# Reshaping a nanobody against an Enterobacterales SH3 domain-containing protein

The target, an SH3 domain-containing protein from Enterobacterales: MRKGIVIHDYVSAYPNPIKLQAGDIVSISHSDIEYPYWIWTTNSLNVSGWVPQQILDLIYPDNAICKEDYTAHELTVKAGEYLYLDRVLNGWYWAYKDSGEAGWMPQEYIDSKMP

The starting nanobody, numbered sequentially along its chain: QVQLQESGGGLVQAGGSLRLSCAASGSISSFFLVGWYRQAPGKEREFVAGIYGGGNTNYADSVKGRFTISRDNAKNTVYLQMNSLKPEDTAVYYCAVRKHPSLGVRFGDVSAMDYWGQGTQVTVSS

Here is the predicted structure of the unmutated complex.
Amino acid sequence: MRKGIVIHDYVSAYPNPIKLQAGDIVSISHSDIEYPYWIWTTNSLNVSGWVPQQILDLIYPDNAICKEDYTAHELTVKAGEYLYLDRVLNGWYWAYKDSGEAGWMPQEYIDSKMP
Amino acid sequence: QVQLQESGGGLVQAGGSLRLSCAASGSISSFFLVGWYRQAPGKEREFVAGIYGGGNTNYADSVKGRFTISRDNAKNTVYLQMNSLKPEDTAVYYCAVRKHPSLGVRFGDVSAMDYWGQGTQVTVSS
Repeated sequence: MRKGIVIHDYVSAYPNPIKLQAGDIVSISHSDIEYPYWIWTTNSLNVSGWVPQQILDLIYPDNAICKEDYTAHELTVKAGEYLYLDRVLNGWYWAYKDSGEAGWMPQEYIDSKMP
Repeated sequence: QVQLQESGGGLVQAGGSLRLSCAASGSISSFFLVGWYRQAPGKEREFVAGIYGGGNTNYADSVKGRFTISRDNAKNTVYLQMNSLKPEDTAVYYCAVRKHPSLGVRFGDVSAMDYWGQGTQVTVSS
């Protein structure tokens, strides 16, 4: 797993992130062009959040089946902190702190060429 | 802390035009979204137009084709050109900023915005 360094502070403003399990049937919407390939999704507990299109099998007109476990949990970090980078989806890293806490981070807030 | 100051409001006849300005204390190209919202008397504050850090724009259906949002990064200013004004456009217009992206908010919503200006009154007479 590659390391990156946080170059901007980021504070998660999302205290109840959407959580999905593989096989979940969810409601979807397609209303925001600034988040291409993210789908505004609502789970059976009526919690909503952005979900990568890559992990959804869309069912016309307004539903989808989730293909893998997912959370929209975001990390809270400070500039200078190191993260372990797992995958990139649609401009966001799925990353780990030294503590083992995992979450999403905007790609532009991390310099992945250092160390 | 971002500080926002709106200007350019006033009284105009129906069919007329106004240009609103929003001056920001920080670099506007670094914000995720700069938006215009409006609140008519007795109504909830609603989205009017937004410009993203990358330059893409979005508009409420009620203003599409009549209003244009733009920015001047050198002046840290966002503009709202309002043409073909109608009496129903009468409201206090607010500039607002979302500083960072998030996977938990739907942009355009009032609750998605971090900082607000004081507002400028627009009155359209019939």

All structures and outcomes here were predicted computationally and have not been tested experimentally.

## Step 1: Ser102 to Ala

Replacing Ser102 with Ala in CDR3 yielded a binder predicted to grip the target far less firmly than the starting design, which remained the current lead. Serine had hydrogen-bonded to target Glu74 and, through its backbone, to target Tyr35. Alanine lost both bonds and only grazed the surface, suggesting that the hydroxyl helped anchor the loop.

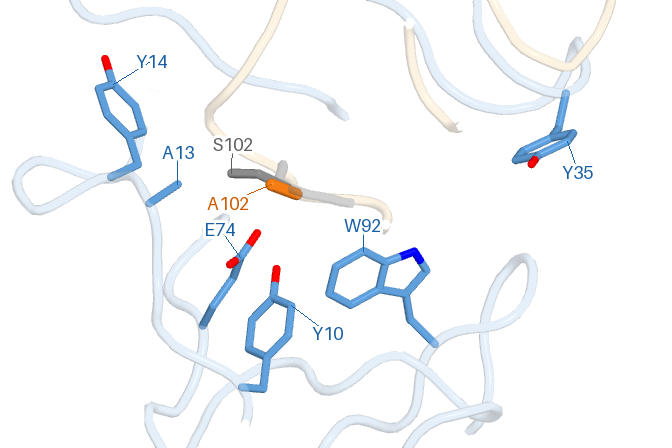
Ser102 to Ala near target Tyr35 and Glu74, with the old side chain gray, the new one orange and target residues blue. Only one of the repeated predictions is pictured each time, with dashes for its possible hydrogen bonds; the text counts only contacts that most of the models share.

## Step 2: Val105 to Thr

Our model estimated that Val105 to Thr, also in CDR3, left binding about unchanged, and it was not kept. The backbone hydrogen bond to target Trp50, which needs no particular side chain, survived. Threonine gained contact with target Tyr14, while binder Arg106 lost its bond to target Ser29.

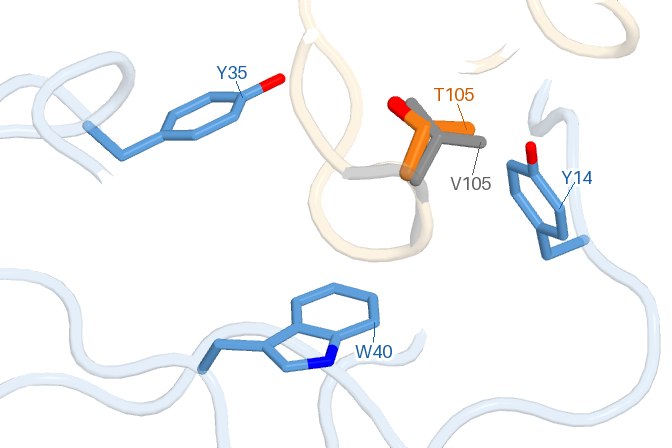
Val105 to Thr beside target Tyr14, Tyr35 and Trp40.

## Step 3: His100 to Asn

For His100 to Asn in CDR3, the prediction was that binding fell sharply, so the current lead stood. Histidine had rested against target Tyr10 and Tyr109 and hydrogen-bonded to the latter. The variant could not be placed reliably on the target; perhaps asparagine was too short to engage this aromatic patch.

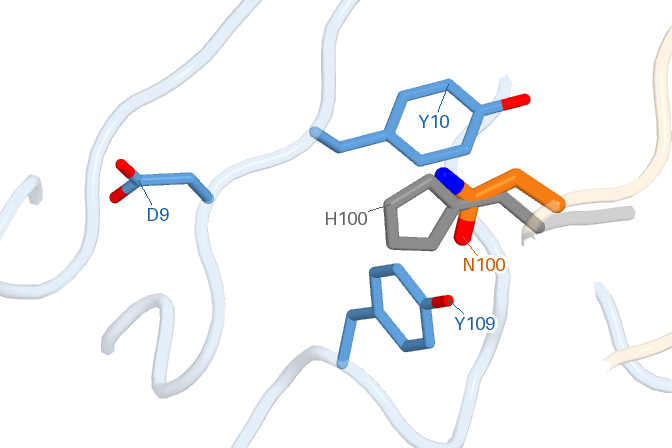
His100 to Asn, overlaid on the earlier design's pose, with target Asp9, Tyr10 and Tyr109.

## Step 4: Gly54 to Ser, Gly104 to Asn, Val105 to Thr

Together, Gly54 to Ser, Gly104 to Asn and Val105 to Thr appeared to leave predicted affinity much higher, and all three entered the current lead.

Neither glycine had engaged the target much. Ser54, in CDR2, now hydrogen-bonded to target Glu34. Asn104, in CDR3, lay against target Tyr14 and Pro17 and bonded to Glu74 and the Ala72 backbone. Since Thr105 alone had been neutral, these new polar side chains probably supplied the gain, although their shares could not be separated.

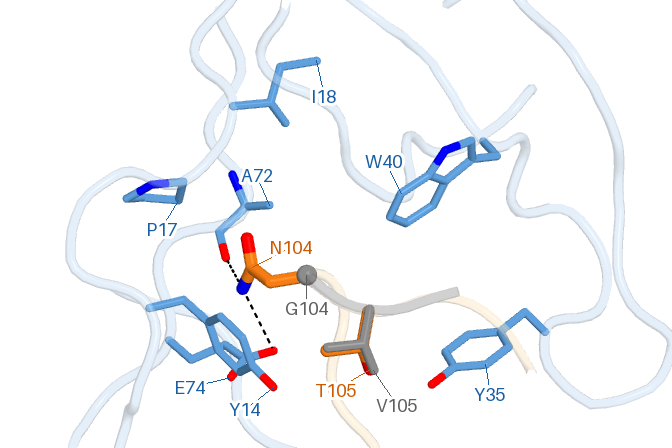
Gly104 to Asn and Val105 to Thr, with target Tyr14, Pro17, Ala72 and Glu74.

## Step 5: Asn104 to Ile

Asn104 to Ile gave a binder expected to hold the target far less firmly than the current lead, and was discarded. Isoleucine still touched target Tyr14 and Pro17 but lost the hydrogen bonds to Ala72 and Glu74. Filling the space was apparently insufficient: a hydrocarbon beside a carboxylate can displace water without replacing its bonds.

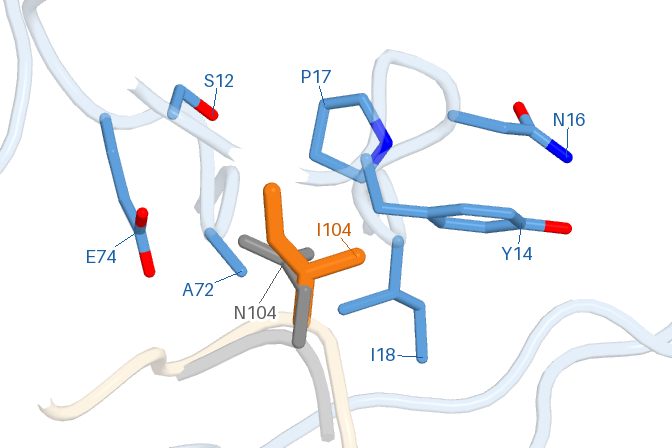
Asn104 to Ile among target Tyr14, Pro17, Ala72 and Glu74.

## Step 6: Leu103 to Trp

The model estimated that Leu103 to Trp greatly diminished binding, and leucine stayed. This CDR3 residue had nestled among target Tyr35, Trp38, Trp50, Trp92 and Trp104, its backbone bonded to Glu74 and the Trp50 backbone. No dependable pose emerged with tryptophan, whose double ring was probably too bulky for this aromatic pocket.

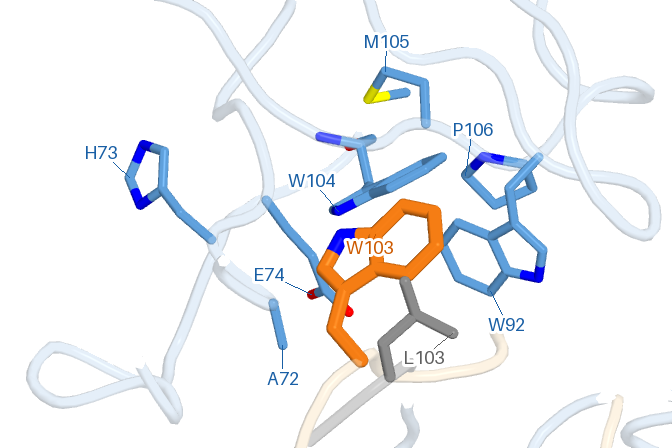
Leu103 to Trp, overlaid on the earlier design's pose, near target Glu74, Trp92 and Trp104.

## Step 7: Pro101 to Tyr

The call for Pro101 to Tyr in CDR3 was that predicted binding went down, so it was dropped. Proline had lain against target Trp92, Pro106 and Tyr109, with a backbone bond to Tyr10. Tyrosine instead bonded to target Trp38, Trp92 and the Asn90 backbone, while binder His100 lost its bond to target Tyr109. The new bonds apparently did not make up for proline's fit and rigidity.

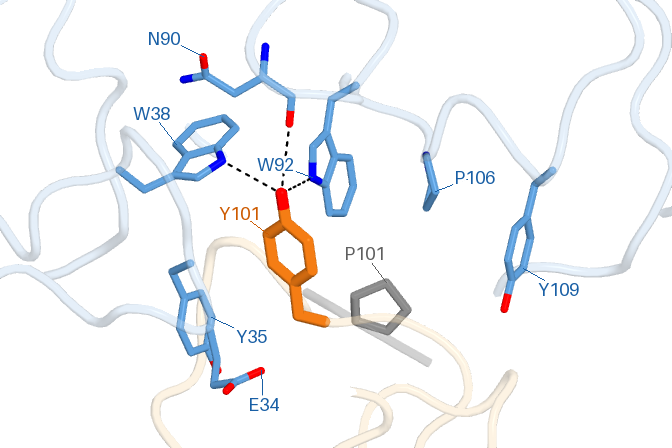
Pro101 to Tyr with target Trp38, Asn90, Trp92, Pro106 and Tyr109.

## Step 8: Leu33 to Phe, His100 to Gln, Thr105 to Ser

Leu33 to Phe, His100 to Gln and Thr105 to Ser seemed to leave computed affinity higher, and this variant became the current lead.

Gln100 kept contact with target Tyr10 and exchanged the Tyr109 interactions for a bond to the Val11 backbone, perhaps reaching where the shorter asparagine could not. Ser105 retained threonine's contacts, and binder position 33, in CDR1, made no lasting contact before or after. No replacement could be credited individually.

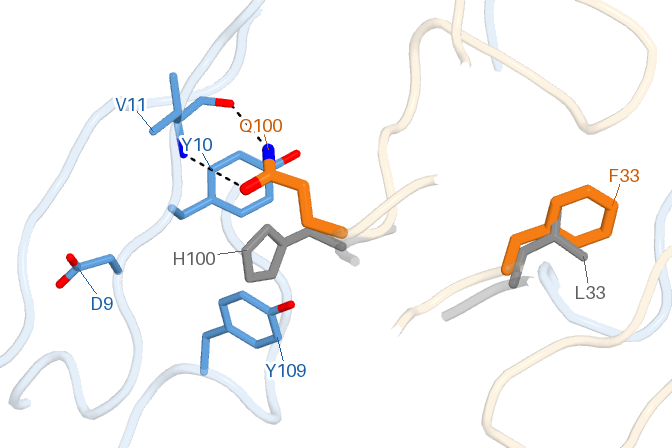
His100 to Gln and Leu33 to Phe, with target Tyr10, Val11 and Tyr109.

## Step 9: Pro101 to Val, Ser102 to Lys, Arg106 to Glu

Combining Pro101 to Val, Ser102 to Lys and Arg106 to Glu produced a binder with a far weaker predicted grip, and none was kept.

Val101 and Glu106 preserved most of their predecessors' contacts. Lys102 reached the target's Val11 backbone but gave up the bonds to Tyr35 and Glu74, and binder Leu103 lost its packing against target Tyr35 and Trp50. This echoed step 1, making the missing serine a plausible but unproven cause.

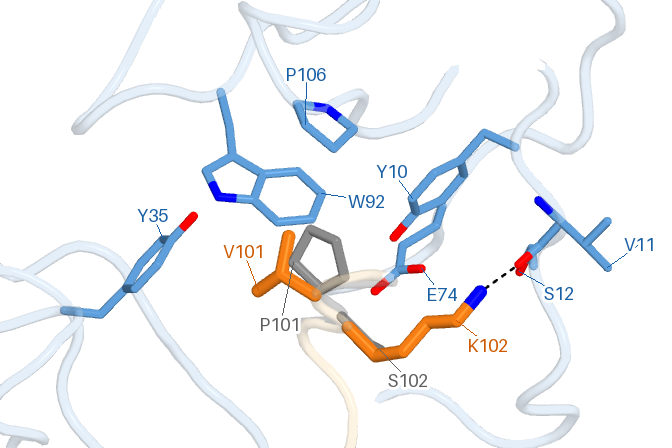
Pro101 to Val and Ser102 to Lys, with target Val11, Tyr35, Glu74 and Trp92.

## Step 10: Tyr52 to Lys, Pro101 to Lys, Asn104 to Met

By the model's estimate, Tyr52 to Lys, Pro101 to Lys and Asn104 to Met together cut binding sharply, leaving the current lead in place.

Lys101 formed a salt bridge with target Glu108. However, Lys52 in CDR2 lost tyrosine's hydrogen bond to target Asp32, and Met104, like isoleucine, bonded to neither target Ala72 nor Glu74. These losses may have outweighed the new charge pair.

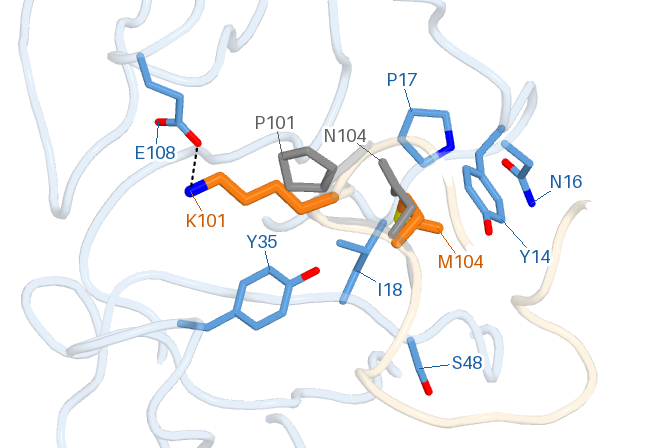
Asn104 to Met and Pro101 to Lys, with target Tyr14, Pro17 and Glu108.

## Step 11: Asn58 to Pro, Asn104 to His, Ser105 to Trp

With Asn58 to Pro, Asn104 to His and Ser105 to Trp, modelled binding was down, and the set was rejected.

His104 kept the bond to the target's Ala72 backbone but not to Glu74, while Trp105 kept its backbone bond to target Trp50. In CDR2, Pro58 lost a glancing contact with target Asp32. Binder Tyr52 and Ser102 also lost bonds, to target Asp32 and Tyr35 respectively, so several explanations were possible.

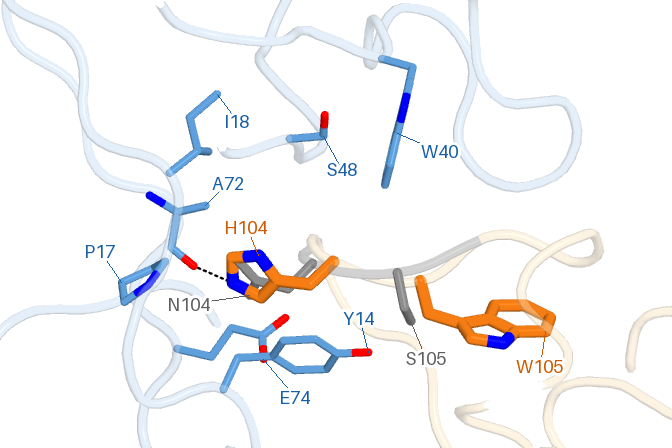
Asn104 to His and Ser105 to Trp, with target Tyr14, Trp40, Ala72 and Glu74.

## Step 12: Tyr52 to Gly, Leu103 to Phe, Ser105 to Glu

Tyr52 to Gly, Leu103 to Phe and Ser105 to Glu appeared to leave predicted affinity far lower, and were set aside. The binding pose was too uncertain for contacts to be read. Glycine removed the side chain that had met target Asp32 and Glu34, and phenylalanine may have crowded leucine's pocket.

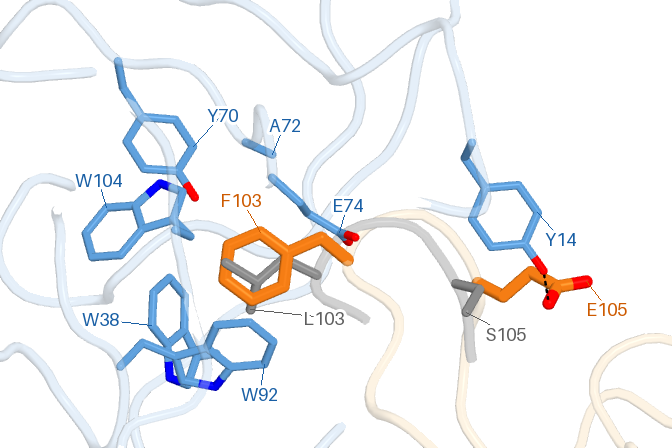
Leu103 to Phe and Ser105 to Glu, with target Tyr14, Trp38, Trp92 and Trp104.

## Step 13: Tyr52 to Phe, Leu103 to Gly, Ser105 to Phe

Tyr52 to Phe, Leu103 to Gly and Ser105 to Phe yielded a binder predicted to grip far less firmly, so the current lead stayed. Again, no trustworthy pose emerged. Phe52 lacked tyrosine's hydroxyl, and Gly103 would have left the aromatic pocket empty. With steps 6 and 12, this suggested that the pocket was selective about size, although only tryptophan had been tried alone.

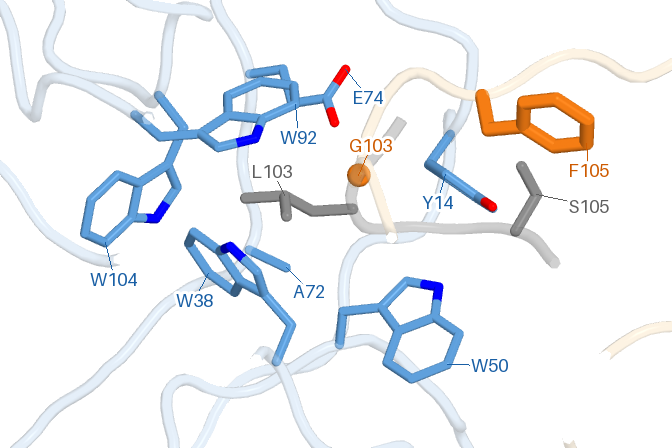
Leu103 to Gly and Ser105 to Phe, with target Trp38, Trp50, Trp92 and Trp104.

## Step 14: Ser105 to Trp

Our model estimated that Ser105 to Trp alone made little difference to binding, and serine was retained. Tryptophan preserved the contact with target Tyr14 and the backbone bond to Trp50. This tolerance suggested that the decline in step 11 involved the binder's Pro58 or His104.

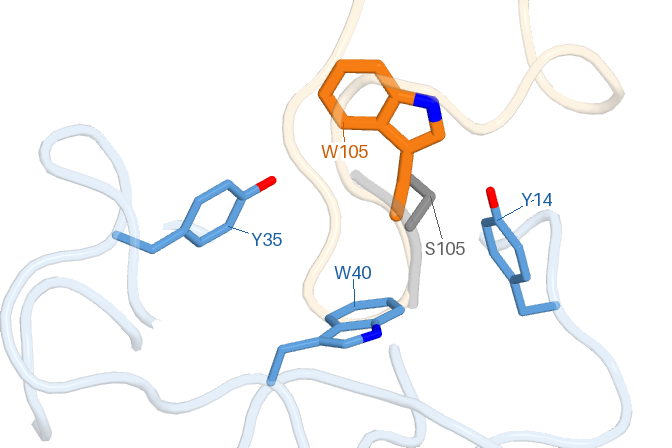
Ser105 to Trp beside target Tyr14, Tyr35 and Trp40.

## Step 15: Gly108 to Thr

The call for Gly108 to Thr in CDR3 was that predicted binding went up, and it joined the current lead. Neither residue touched the target consistently, so contacts did not explain the gain. Threonine may have limited the loop's flexibility.

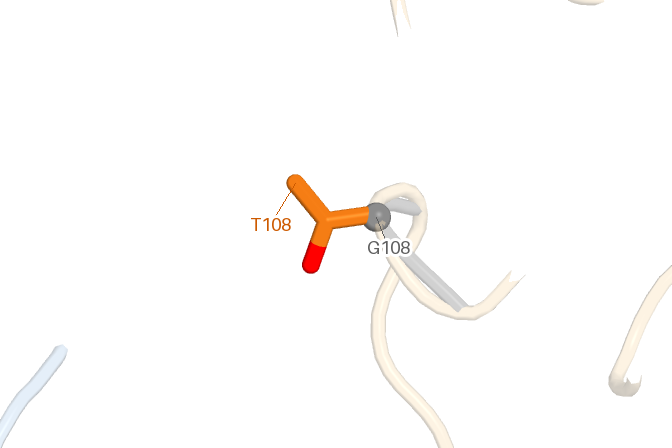
Gly108 to Thr, with no target residue close enough to be drawn.

## What this target wants from a binder

The best design came from step 15 and carried Phe33, Ser54, Gln100, Asn104, Ser105 and Thr108. Its interface was modelled with confidence, and its predicted binding far exceeded the starting design's.

Final sequence: QVQLQESGGGLVQAGGSLRLSCAASGSISSFFFVGWYRQAPGKEREFVAGIYGSGNTNYADSVKGRFTISRDNAKNTVYLQMNSLKPEDTAVYYCAVRKQPSLNSRFTDVSAMDYWGQGTQVTVSS

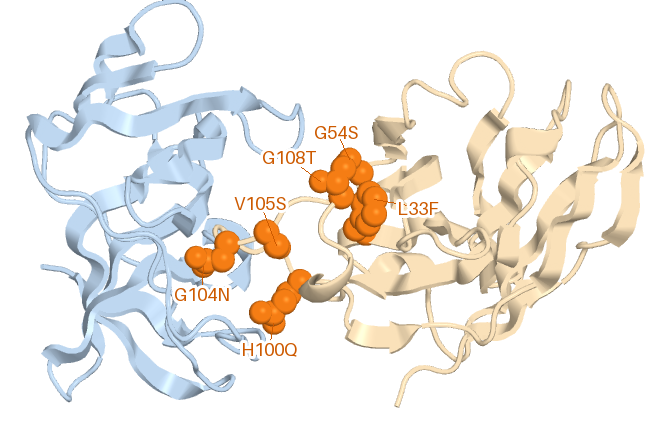
The final complex, with the target pale blue, the binder pale orange and side chains that differ from the start as orange spheres.

The predictions favored an interface centered on CDR3: Leu103 in the target's tryptophan-rich pocket, flanked by small polar side chains, Ser102 and Asn104, that bonded to target Glu74. They also favored compact Pro101 against target Trp92, and glutamine or histidine at binder position 100 beside target Tyr10. In CDR2, the hydrogen-bond donors Tyr52, Ser54 and Asn56 met the target's acidic Asp32 and Glu34, though none was tested alone. Binder position 105 bonded through its backbone and accepted both small and large side chains, while position 108 did better with threonine than glycine.

The predictions argued against aromatic rings or glycine at binder position 103, nonpolar side chains at 104, losing the hydroxyl at 102, asparagine at 100 and tyrosine at 101.